Side-chain changes in a nanobody against the Mini-circle protein

The site considered here, on the Mini-circle protein from Actinomycetes, sets nonpolar side chains among charged ones on a surface of helices, loops and short strands. A binder has to cover the greasy parts while compensating any polar group that it shields from water. All structures and outcomes below are computational predictions, and none comes from an assay.

Target sequence, possibly one domain of the protein: MMGIQVQGTAVDVERAALLRTLEEMRGNVRYTVRNLTDEQADQRTTASELCLGGVVKHLARGERHWIRFILDGDPGIDYADPQVLAGHLESMRMQEGETLAGLLAEYGETAQETERVVHGLPDLEVNQKLPSAPWWPEDAWWTARDVLLHLIAETAQHAGHCDIIRETLDGQKTMG

Starting nanobody: EVQLVESGGGLVQAGGSLRLSCVASGISISGKLMAWYRQPPGNERDWVATILRDSTYYADSVKGRFTVSRDNAKNTLYLQMNSLEPEDTATYYCWDVLNNIWGQGTLVTVSS

Predicted structure:
């Protein structure tokens, strides 16, 4: 029995559920990229420009970005800037010197950081103003809960992308 | 090397006050998510207080009696403990949450 269970039971239960669900979605992504070479992870196998390694990179760095957003808020990036947009597109592809193993290690480090930050927060209502971007309403705010829900949704969506990319590559997939 | 070093613990009578310090070296604590935890004898670590940017948060058991603050110029986190009770007896730790760095702790004993 943990000494904090009675006082924080509802919050602890919610954090555990959100973190468990996120980890399950990360697990689906990791499973779809199992036993691949770097060349296979870099292949575009569908009409999309996505590759498996690029998705892992995007998820790792996107998750780190959102967790740091809970702590530090808007970094001041102008997403309407064409150079920022070009950098975002580059983040969806494997670059020279990157390996699938290295990107998976980065993803694991990010996951550990998420666990620590979420457990260290006083509650999930801590919030920040969203950055200026074409897809956000003006003056929108997100709580830590909103960030975790967004990460779950985005990771699940990309796990589905990974399934289709992987199936096209060699017939393997997460769910049959 | 990054370190957090707590100090200011000791023996104090119920109703008294103590101020704990947590001096950071190798990192800046400015604006960061930092917390105080305490471990009563024979028990798990319990959350005491958290500071994130300029906002402070407290466990119900210490609210109104304890105040967390930081001095960016001294790179030091503080815990001001007033109206101490015997139940506050514990080893007190500071934690840099993002970097997962704990101090070694400072013992506070509150006698009745």
């Amino acid at each position: 029995m943990m000494g904090i269970q009675v006082q924080g039971t509802a919050v602890d239960v919610e954090r555990a559920a959100l973190l468990r669900t996120l980890e399950e979605m990360r697990g689906n992504v990791r499973y779809t990229v199992r036993n691949l070479t770097d060349e296979q992870a870099d292949q575009r196998t569908t009409a999309s420009e996505l590759c498996l390694g690029g998705v892992v990179k995007h998820l790792a760095r996107g998750e780190r970005h959102w967790i740091r957003f809970i702590l530090d808020g808007d970094p001041g990036i102008d997403y309407a800037d064409p150079q920022v947009l070009a950098g975002h597109l580059e983040s969806m592809r494997m670059q020279e010197g990157e390996t699938l193993a290295g990107l998976l290690a980065e993803y694991g480090e990010t996951a550990q950081e998420t666990e620590r930050v979420v457990h260290g927060l006083p509650d999930l209502e801590v919030n920040q103003k969203l950055p200026s971007a074409p897809w956000w309403p003006e003056d929108a705010w997100w709580t830590a809960r909103d960030v975790l829900l967004h990460l779950i949704a985005e990771t699940a969506q990309h796990a589905g992308h990974c399934d289709i990319i992987r199936e096209t590559l060699d017939g393997q997939k997460t769910m049959g | 090397e990054v370190q957090l070093v707590e100090s200011g613990g000791g023996l104090v009578q119920a109703g008294g006050s103590l101020r704990l310090s947590c001096v950071a070296s190798g990192i800046s604590i400015s604006g960061k998510l930092m917390a105080w935890y305490r471990q009563p004898p024979g028990n798990e670590r319990d959350w005491v207080a958290t500071i994130l940017r300029d906002s402070t948060y407290y466990a119900d058991s210490v609210k109104g009696r304890f105040t967390v603050s930081r001095d960016n110029a001294k790179n030091t986190l503080y815990l001001q403990m007033n109206s101490l009770e015997p139940e506050d007896t514990a080893t007190y730790y500071c934690w840099d949450v993002l970097n997962n760095i704990w101090g070694q702790g400072t013992l506070v004993t509150v006698s009745s």

Numbering is sequential along each chain and follows no antibody scheme. Mutations are always in the binder, and each step is made on, and compared with, the running best.

The first step is L33→Y + L98→R. In CDR1, L33 rests on target L71, while L98 in CDR3 lies against target R68, L71 and E113 and hydrogen-bonds to R116 through its backbone. The predicted affinity weakens sharply, and no reliable binding mode emerges. Both leucines cover L71, so a bulky ring or a charge could be disturbing that patch, but the pair does not reveal which.

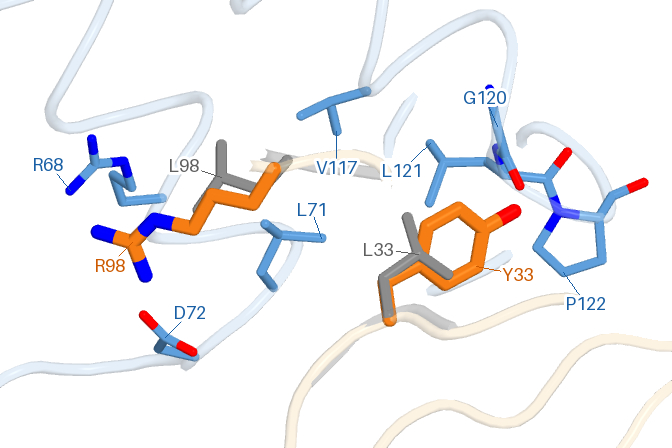
L33→Y + L98→R overlaid on the earlier pose near target R68, L71 and D72, with old side chains gray, new ones orange and target residues blue. Each close-up shows one of several predicted models, with close polar atoms joined by dashes; some don't hold up in repeat predictions, and the text doesn't count them.

Step 2, L33→P, changes only the CDR1 leucine that meets target L71. Checked in silico, it looks like a large downgrade, with no dependable pose. Proline has less reach and constrains the backbone, and either may explain the loss.

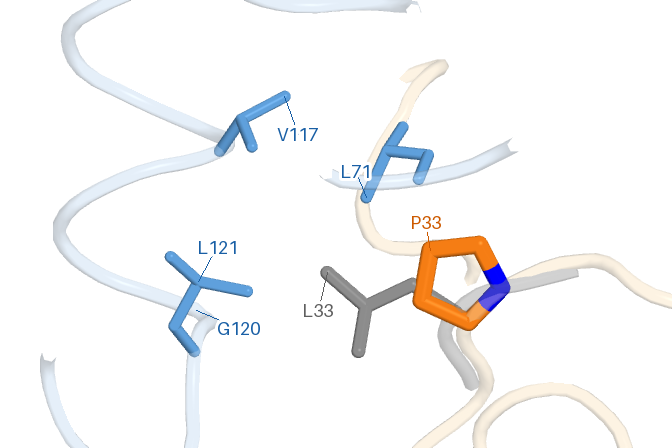
L33→P overlaid on the earlier pose near target L71 and V117.

Step 3 is R53→Q + W95→S + V97→H. R53 in CDR2 hydrogen-bonds to the backbone of target I70 and L71. In CDR3, W95 and V97 graze target R116 and G120, and V97 also grazes V117. Introducing these mutations greatly lowers the predicted affinity and leaves the binder's placement uncertain. Lost hydrogen bonds and lost nonpolar bulk are both plausible causes.

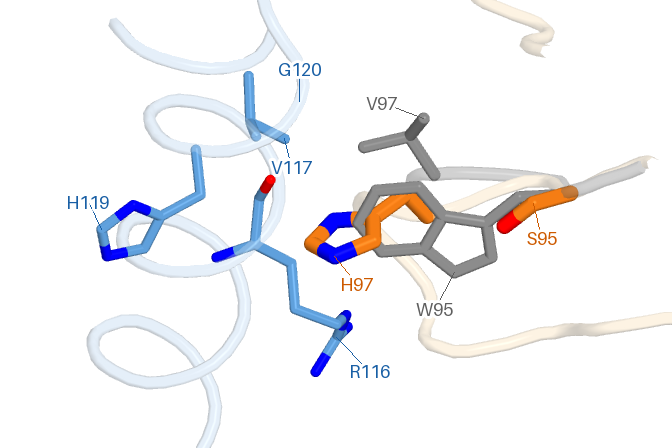
V97→H and W95→S overlaid on the earlier pose near target R116, V117 and G120.

Step 4, L33→F + T50→S, alters the contact with target L71 and a CDR2 threonine that brushes target G120 and P122. Modelled affinity falls steeply, and no pose can be trusted. Together with the tyrosine variant, this suggests that an aromatic ring fits poorly at 33, although neither ring is tested alone.

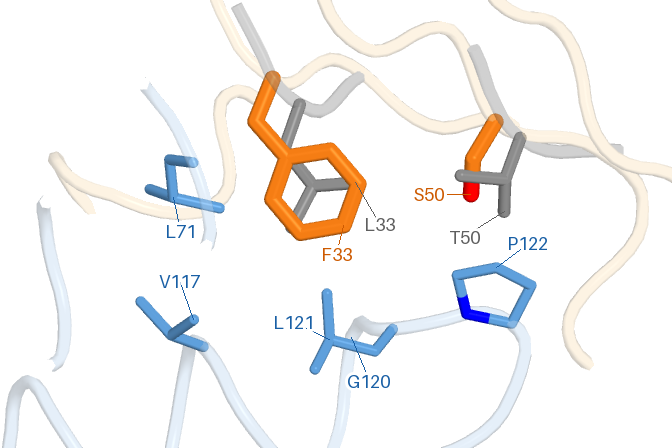
L33→F + T50→S near target L71, G120 and P122.

Step 5 is Y57→W + W95→Y. Y57 in CDR2 lies on target P122, and W95 is at the edge of target R116 and G120. The computation shows an upgrade, and the pair enters the running best. W57 stays on P122, and Y95 lightly touches R116. Binder K32 gains a salt bridge to target D72, while binder L52 leaves target L71. The broader indole may cover the proline better, but the credit cannot be divided.

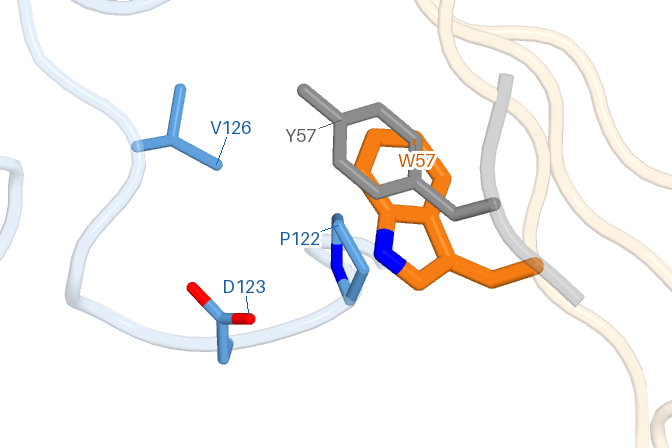
Y57→W near target P122, D123 and V126.

Step 6, L33→M + L52→Q, replaces the leucine on target L71 and a CDR2 leucine now resting on target V126. The pair raises the predicted affinity and is carried forward. The pose shifts, with M33 reaching target L71, L121, P122 and V126, and Q52 hydrogen-bonding to the backbone of target I70 and L71. Binder R53 trades its bond to L71 for bonds to target N127 and Q128, binder T50 settles on P122, and binder L98 leaves target E113. Flexible methionine probably follows this uneven nonpolar surface well, while glutamine satisfies the backbone beside it.

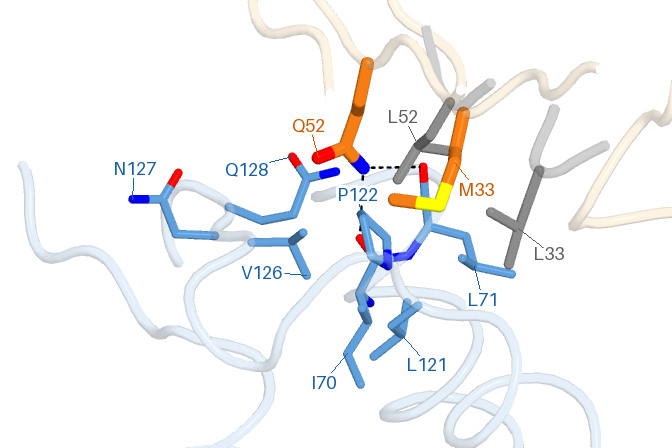
L33→M + L52→Q among target I70, L71, L121, P122 and V126.

Step 7 is Q52→Y + V97→I. Q52 holds its bonds to the target backbone, and V97 now contacts target L71 and bonds to R116 through its own backbone. Predicted affinity weakens. In a shifted pose, Y52 lies against target L71 and D72 and hydrogen-bonds to D72, while I97 keeps its backbone bond and meets R116 and V117. Binder M33 gains V117 and framework W47 gains G120 and L121, but M33 loses L121 and P122, and the K32 salt bridge breaks. The new contacts apparently do not repay those lost.

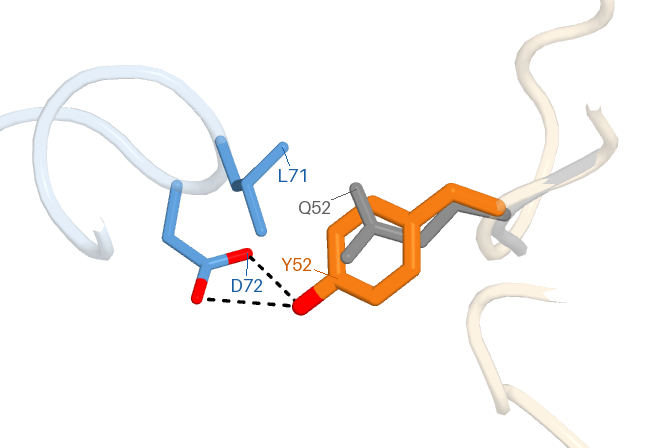
Q52→Y beside target L71 and D72, with the old binder overlaid on the new pose.

Step 8 is T50→N + Y95→K + L98→Y. In the running best, T50 touches target P122, Y95 hydrogen-bonds to target R116, and L98 lies against target R68, L71 and D72. In silico this is a major downgrade, without a credible pose. Lysine would bring a positive charge near R116, though the other mutations may also contribute.

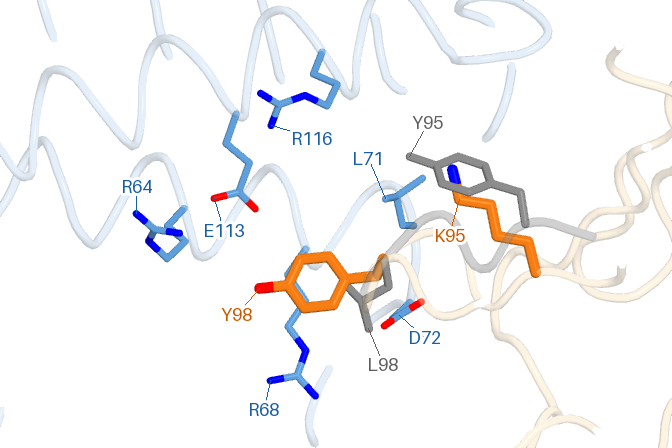
L98→Y and Y95→K near target R68, L71, D72 and R116.

Step 9, T50→L + L98→D, again changes the residues on target P122 and on target R68, L71 and D72. It lowers the predicted affinity severely, and the binder finds no settled position. Aspartate may be repelled by D72 and cover L71 poorly, or leucine may crowd P122.

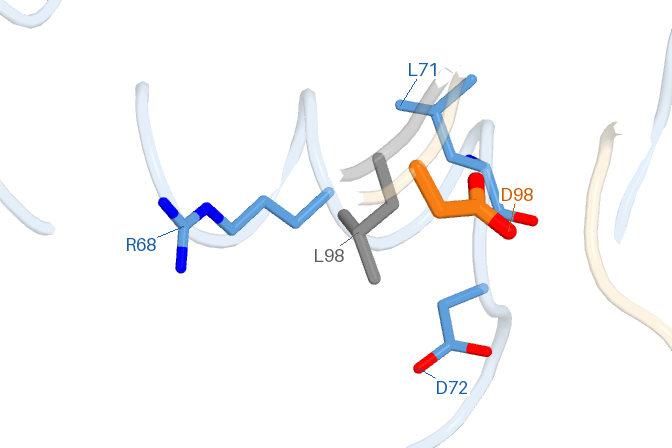
L98→D overlaid on the earlier pose near target R68, L71 and D72.

Step 10 is R53→Y + Y95→F. R53 hydrogen-bonds to target N127 and Q128, and Y95 to target R116. The expected affinity is much weaker, and the pose is unresolved. Phenylalanine lacks the hydroxyl, and tyrosine probably cannot reproduce arginine's bonds, so polar contacts are at risk in both places.

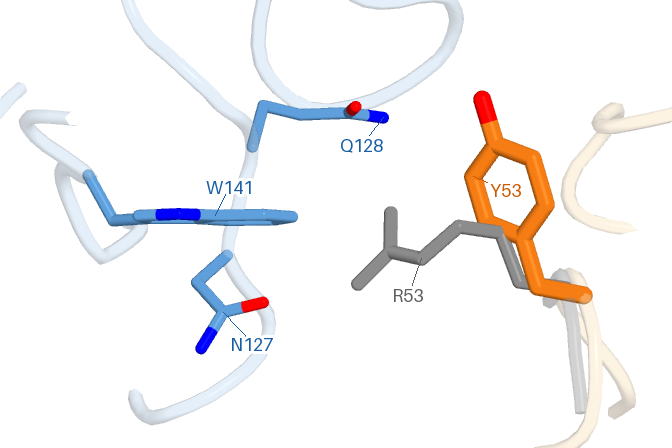
R53→Y overlaid on the earlier pose near target N127, Q128 and W141.

Step 11, Y95→F + L98→I, changes the partner of target R116 and the leucine against target R68, L71 and D72. Although conservative, it models as a large downgrade with no reliable pose. Y95→F is shared with the previous step, which points toward the hydroxyl, but isoleucine's branching near the backbone could also interfere.

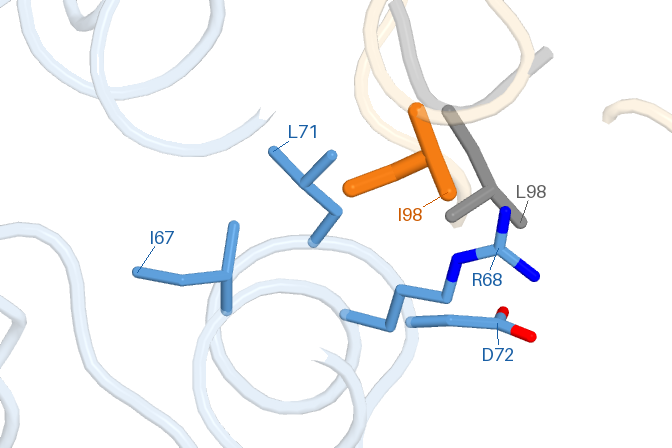
L98→I overlaid on the earlier pose near target R68, L71 and D72.

Step 12 makes L98→R alone, at the same contact with target R68, L71 and D72. It raises the predicted affinity and joins the running best. R98 keeps those contacts and adds a salt bridge to D72, which seems to outweigh the nearby like charge of R68. Its aliphatic stem can stand in for leucine against L71. The loss in the first step may therefore reflect Y33 or the different starting pose.

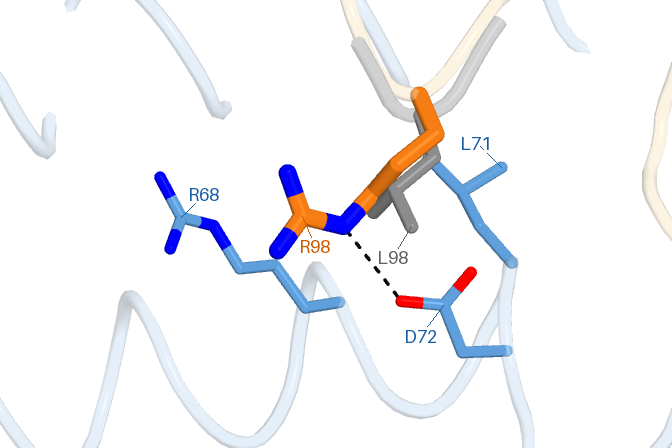
L98→R beside target R68, L71 and D72.

Step 13 is M33→L + Q52→N. M33 spans target L71, L121, P122 and V126, and Q52 bonds to the backbone of target I70 and L71. Predicted affinity drops markedly, and no convincing pose remains. Both replacements keep the general chemistry but are shorter, which suggests that reach matters at one or both positions.

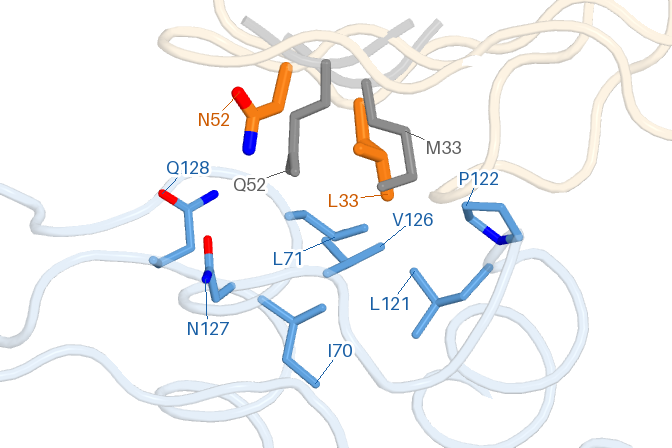
M33→L + Q52→N near target I70, L71, L121, P122 and V126.

Step 14, Y95→W + R98→L, restores the starting residues in place of those bonded to target R116 and D72. The modelled result is a steep downgrade with an uncertain pose. Leucine gives up the salt bridge, but it supported a defined pose before step 12, so tryptophan at 95 probably adds to the damage.

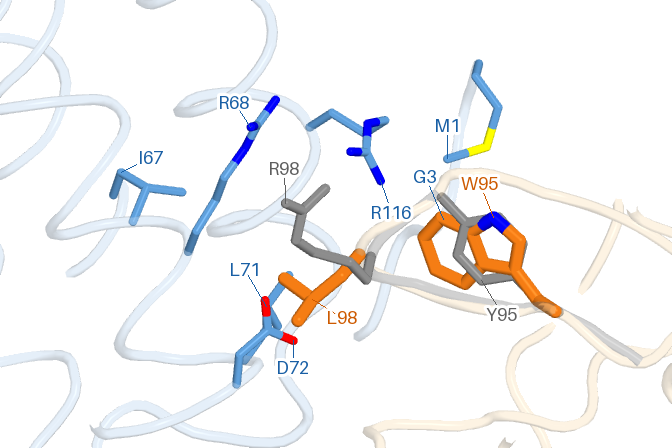
Y95→W + R98→L overlaid on the earlier pose near target R68, D72 and R116.

Step 15 is A59→Y + V97→I + N100→D. A59 in CDR2 has no steady contact, V97 touches target L71 and bonds to R116 through its backbone, and N100 in CDR3 lies against R116. Introducing them raises the predicted affinity, and all are retained. Y59 only brushes target V6, I97 extends the nonpolar contact to target V117 and G120, and D100 forms a salt bridge with R116. Binder R98 fits less closely against D72 but keeps its salt bridge. Better filling and charge pairing are both possible reasons for the gain. The presence of I97 here also makes Y52 the likelier cause of the loss in step 7.

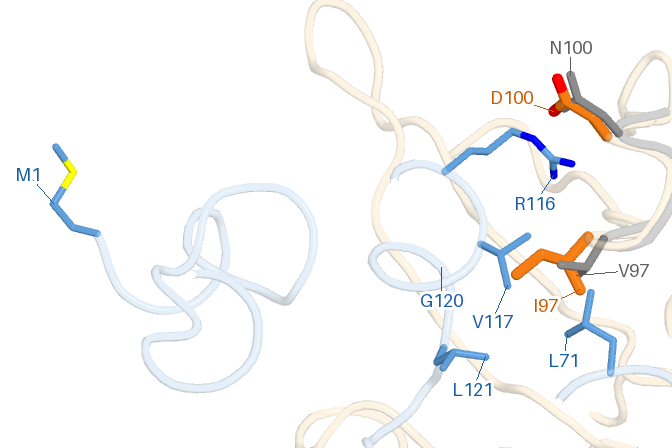
V97→I and N100→D near target L71, R116, V117 and G120.

Step 16 is T50→S + W57→K. Both old residues contact target P122, and W57 also covers V126 and hydrogen-bonds to D123. Computed affinity weakens greatly. Both new residues still touch P122, K57 forms a salt bridge with D123, and binder Y37 and W102 reach target I4. However, position 57 loses V126, and binder K32 loses its bridge to target D72. An exposed ion pair is probably a poor substitute for the indole's broad surface, although S50 may share the blame.

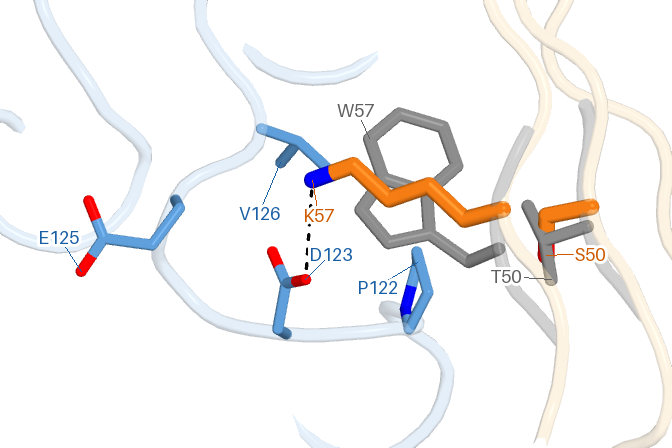
T50→S + W57→K near target P122, D123 and V126.

Step 17, Q52→E + D100→R, changes the partner of the target I70 and L71 backbone and the aspartate paired with target R116. The prediction is a large downgrade, with no trustworthy pose. Charged glutamate cannot donate hydrogen bonds to backbone carbonyls, and R100 would face a like charge. Either could be responsible.

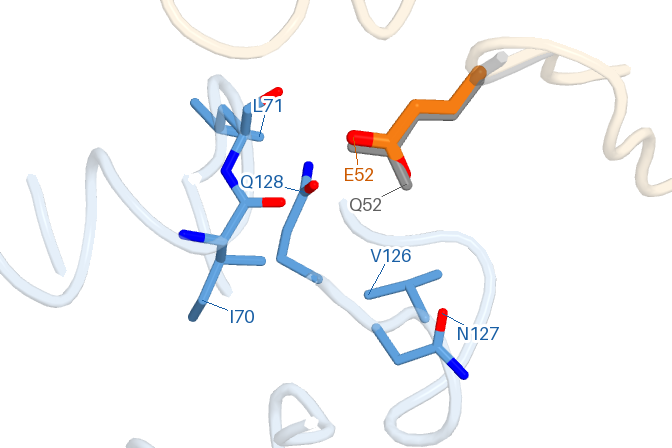
Q52→E overlaid on the earlier pose near target I70 and L71.

Step 18 makes D100→N alone, at the salt bridge with target R116. Predicted affinity stays about the same, and the running best keeps D100. N100 still lies against R116 without the ion pair. That bridge thus seems to add little, and the gain in step 15 more likely comes from I97 or Y59.

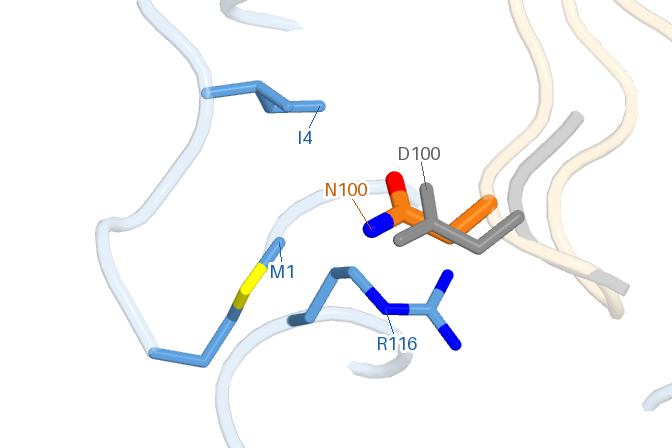
D100→N near target R116, M1 and I4.

The best design overall is that of step 15, carrying L33→M + L52→Q + Y57→W + A59→Y + W95→Y + V97→I + L98→R + N100→D. It is predicted to bind far better than the starting nanobody, with a confidently modelled interface.

Final sequence: EVQLVESGGGLVQAGGSLRLSCVASGISISGKMMAWYRQPPGNERDWVATIQRDSTWYYDSVKGRFTVSRDNAKNTLYLQMNSLEPEDTATYYCYDIRNDIWGQGTLVTVSS

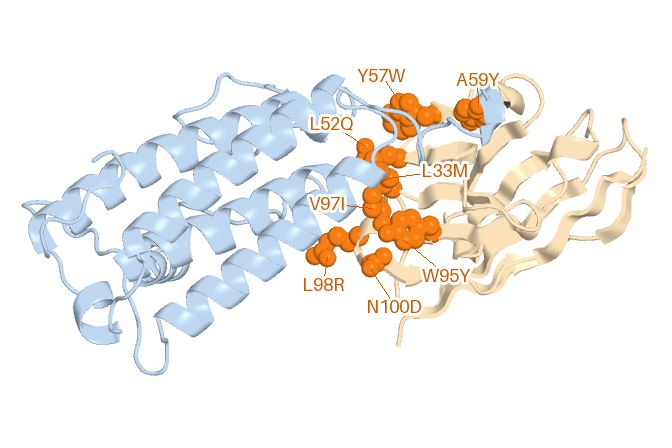
The final complex, with the target pale blue, the binder pale orange and side chains that differ from the start as orange spheres.

For this target, the predictions favor a nonpolar center with hydrogen bonds around it. Binder position 33 is best served by a long, flexible methionine across target L71, L121, P122 and V126. Isoleucine at 97 suits target L71, V117 and G120, and tryptophan at 57 covers target P122 and V126, with binder W47 and T50 also meeting P122. Around these, the models favor glutamine at 52 for the backbone of target I70 and L71, arginine at 53 for target N127 and Q128, and tyrosine at 95 for target R116. Binder K32 and R98 pair with target D72, while position 100 accepts aspartate or asparagine about equally.

The predictions disfavor proline at 33. With less certainty, because these mutations come in combinations, they also argue against aromatic rings at 33, shorter, acidic or aromatic residues at 52, loss of the hydroxyl at 95, aspartate at 98, arginine at 100, and trading the tryptophan at 57 for a charge.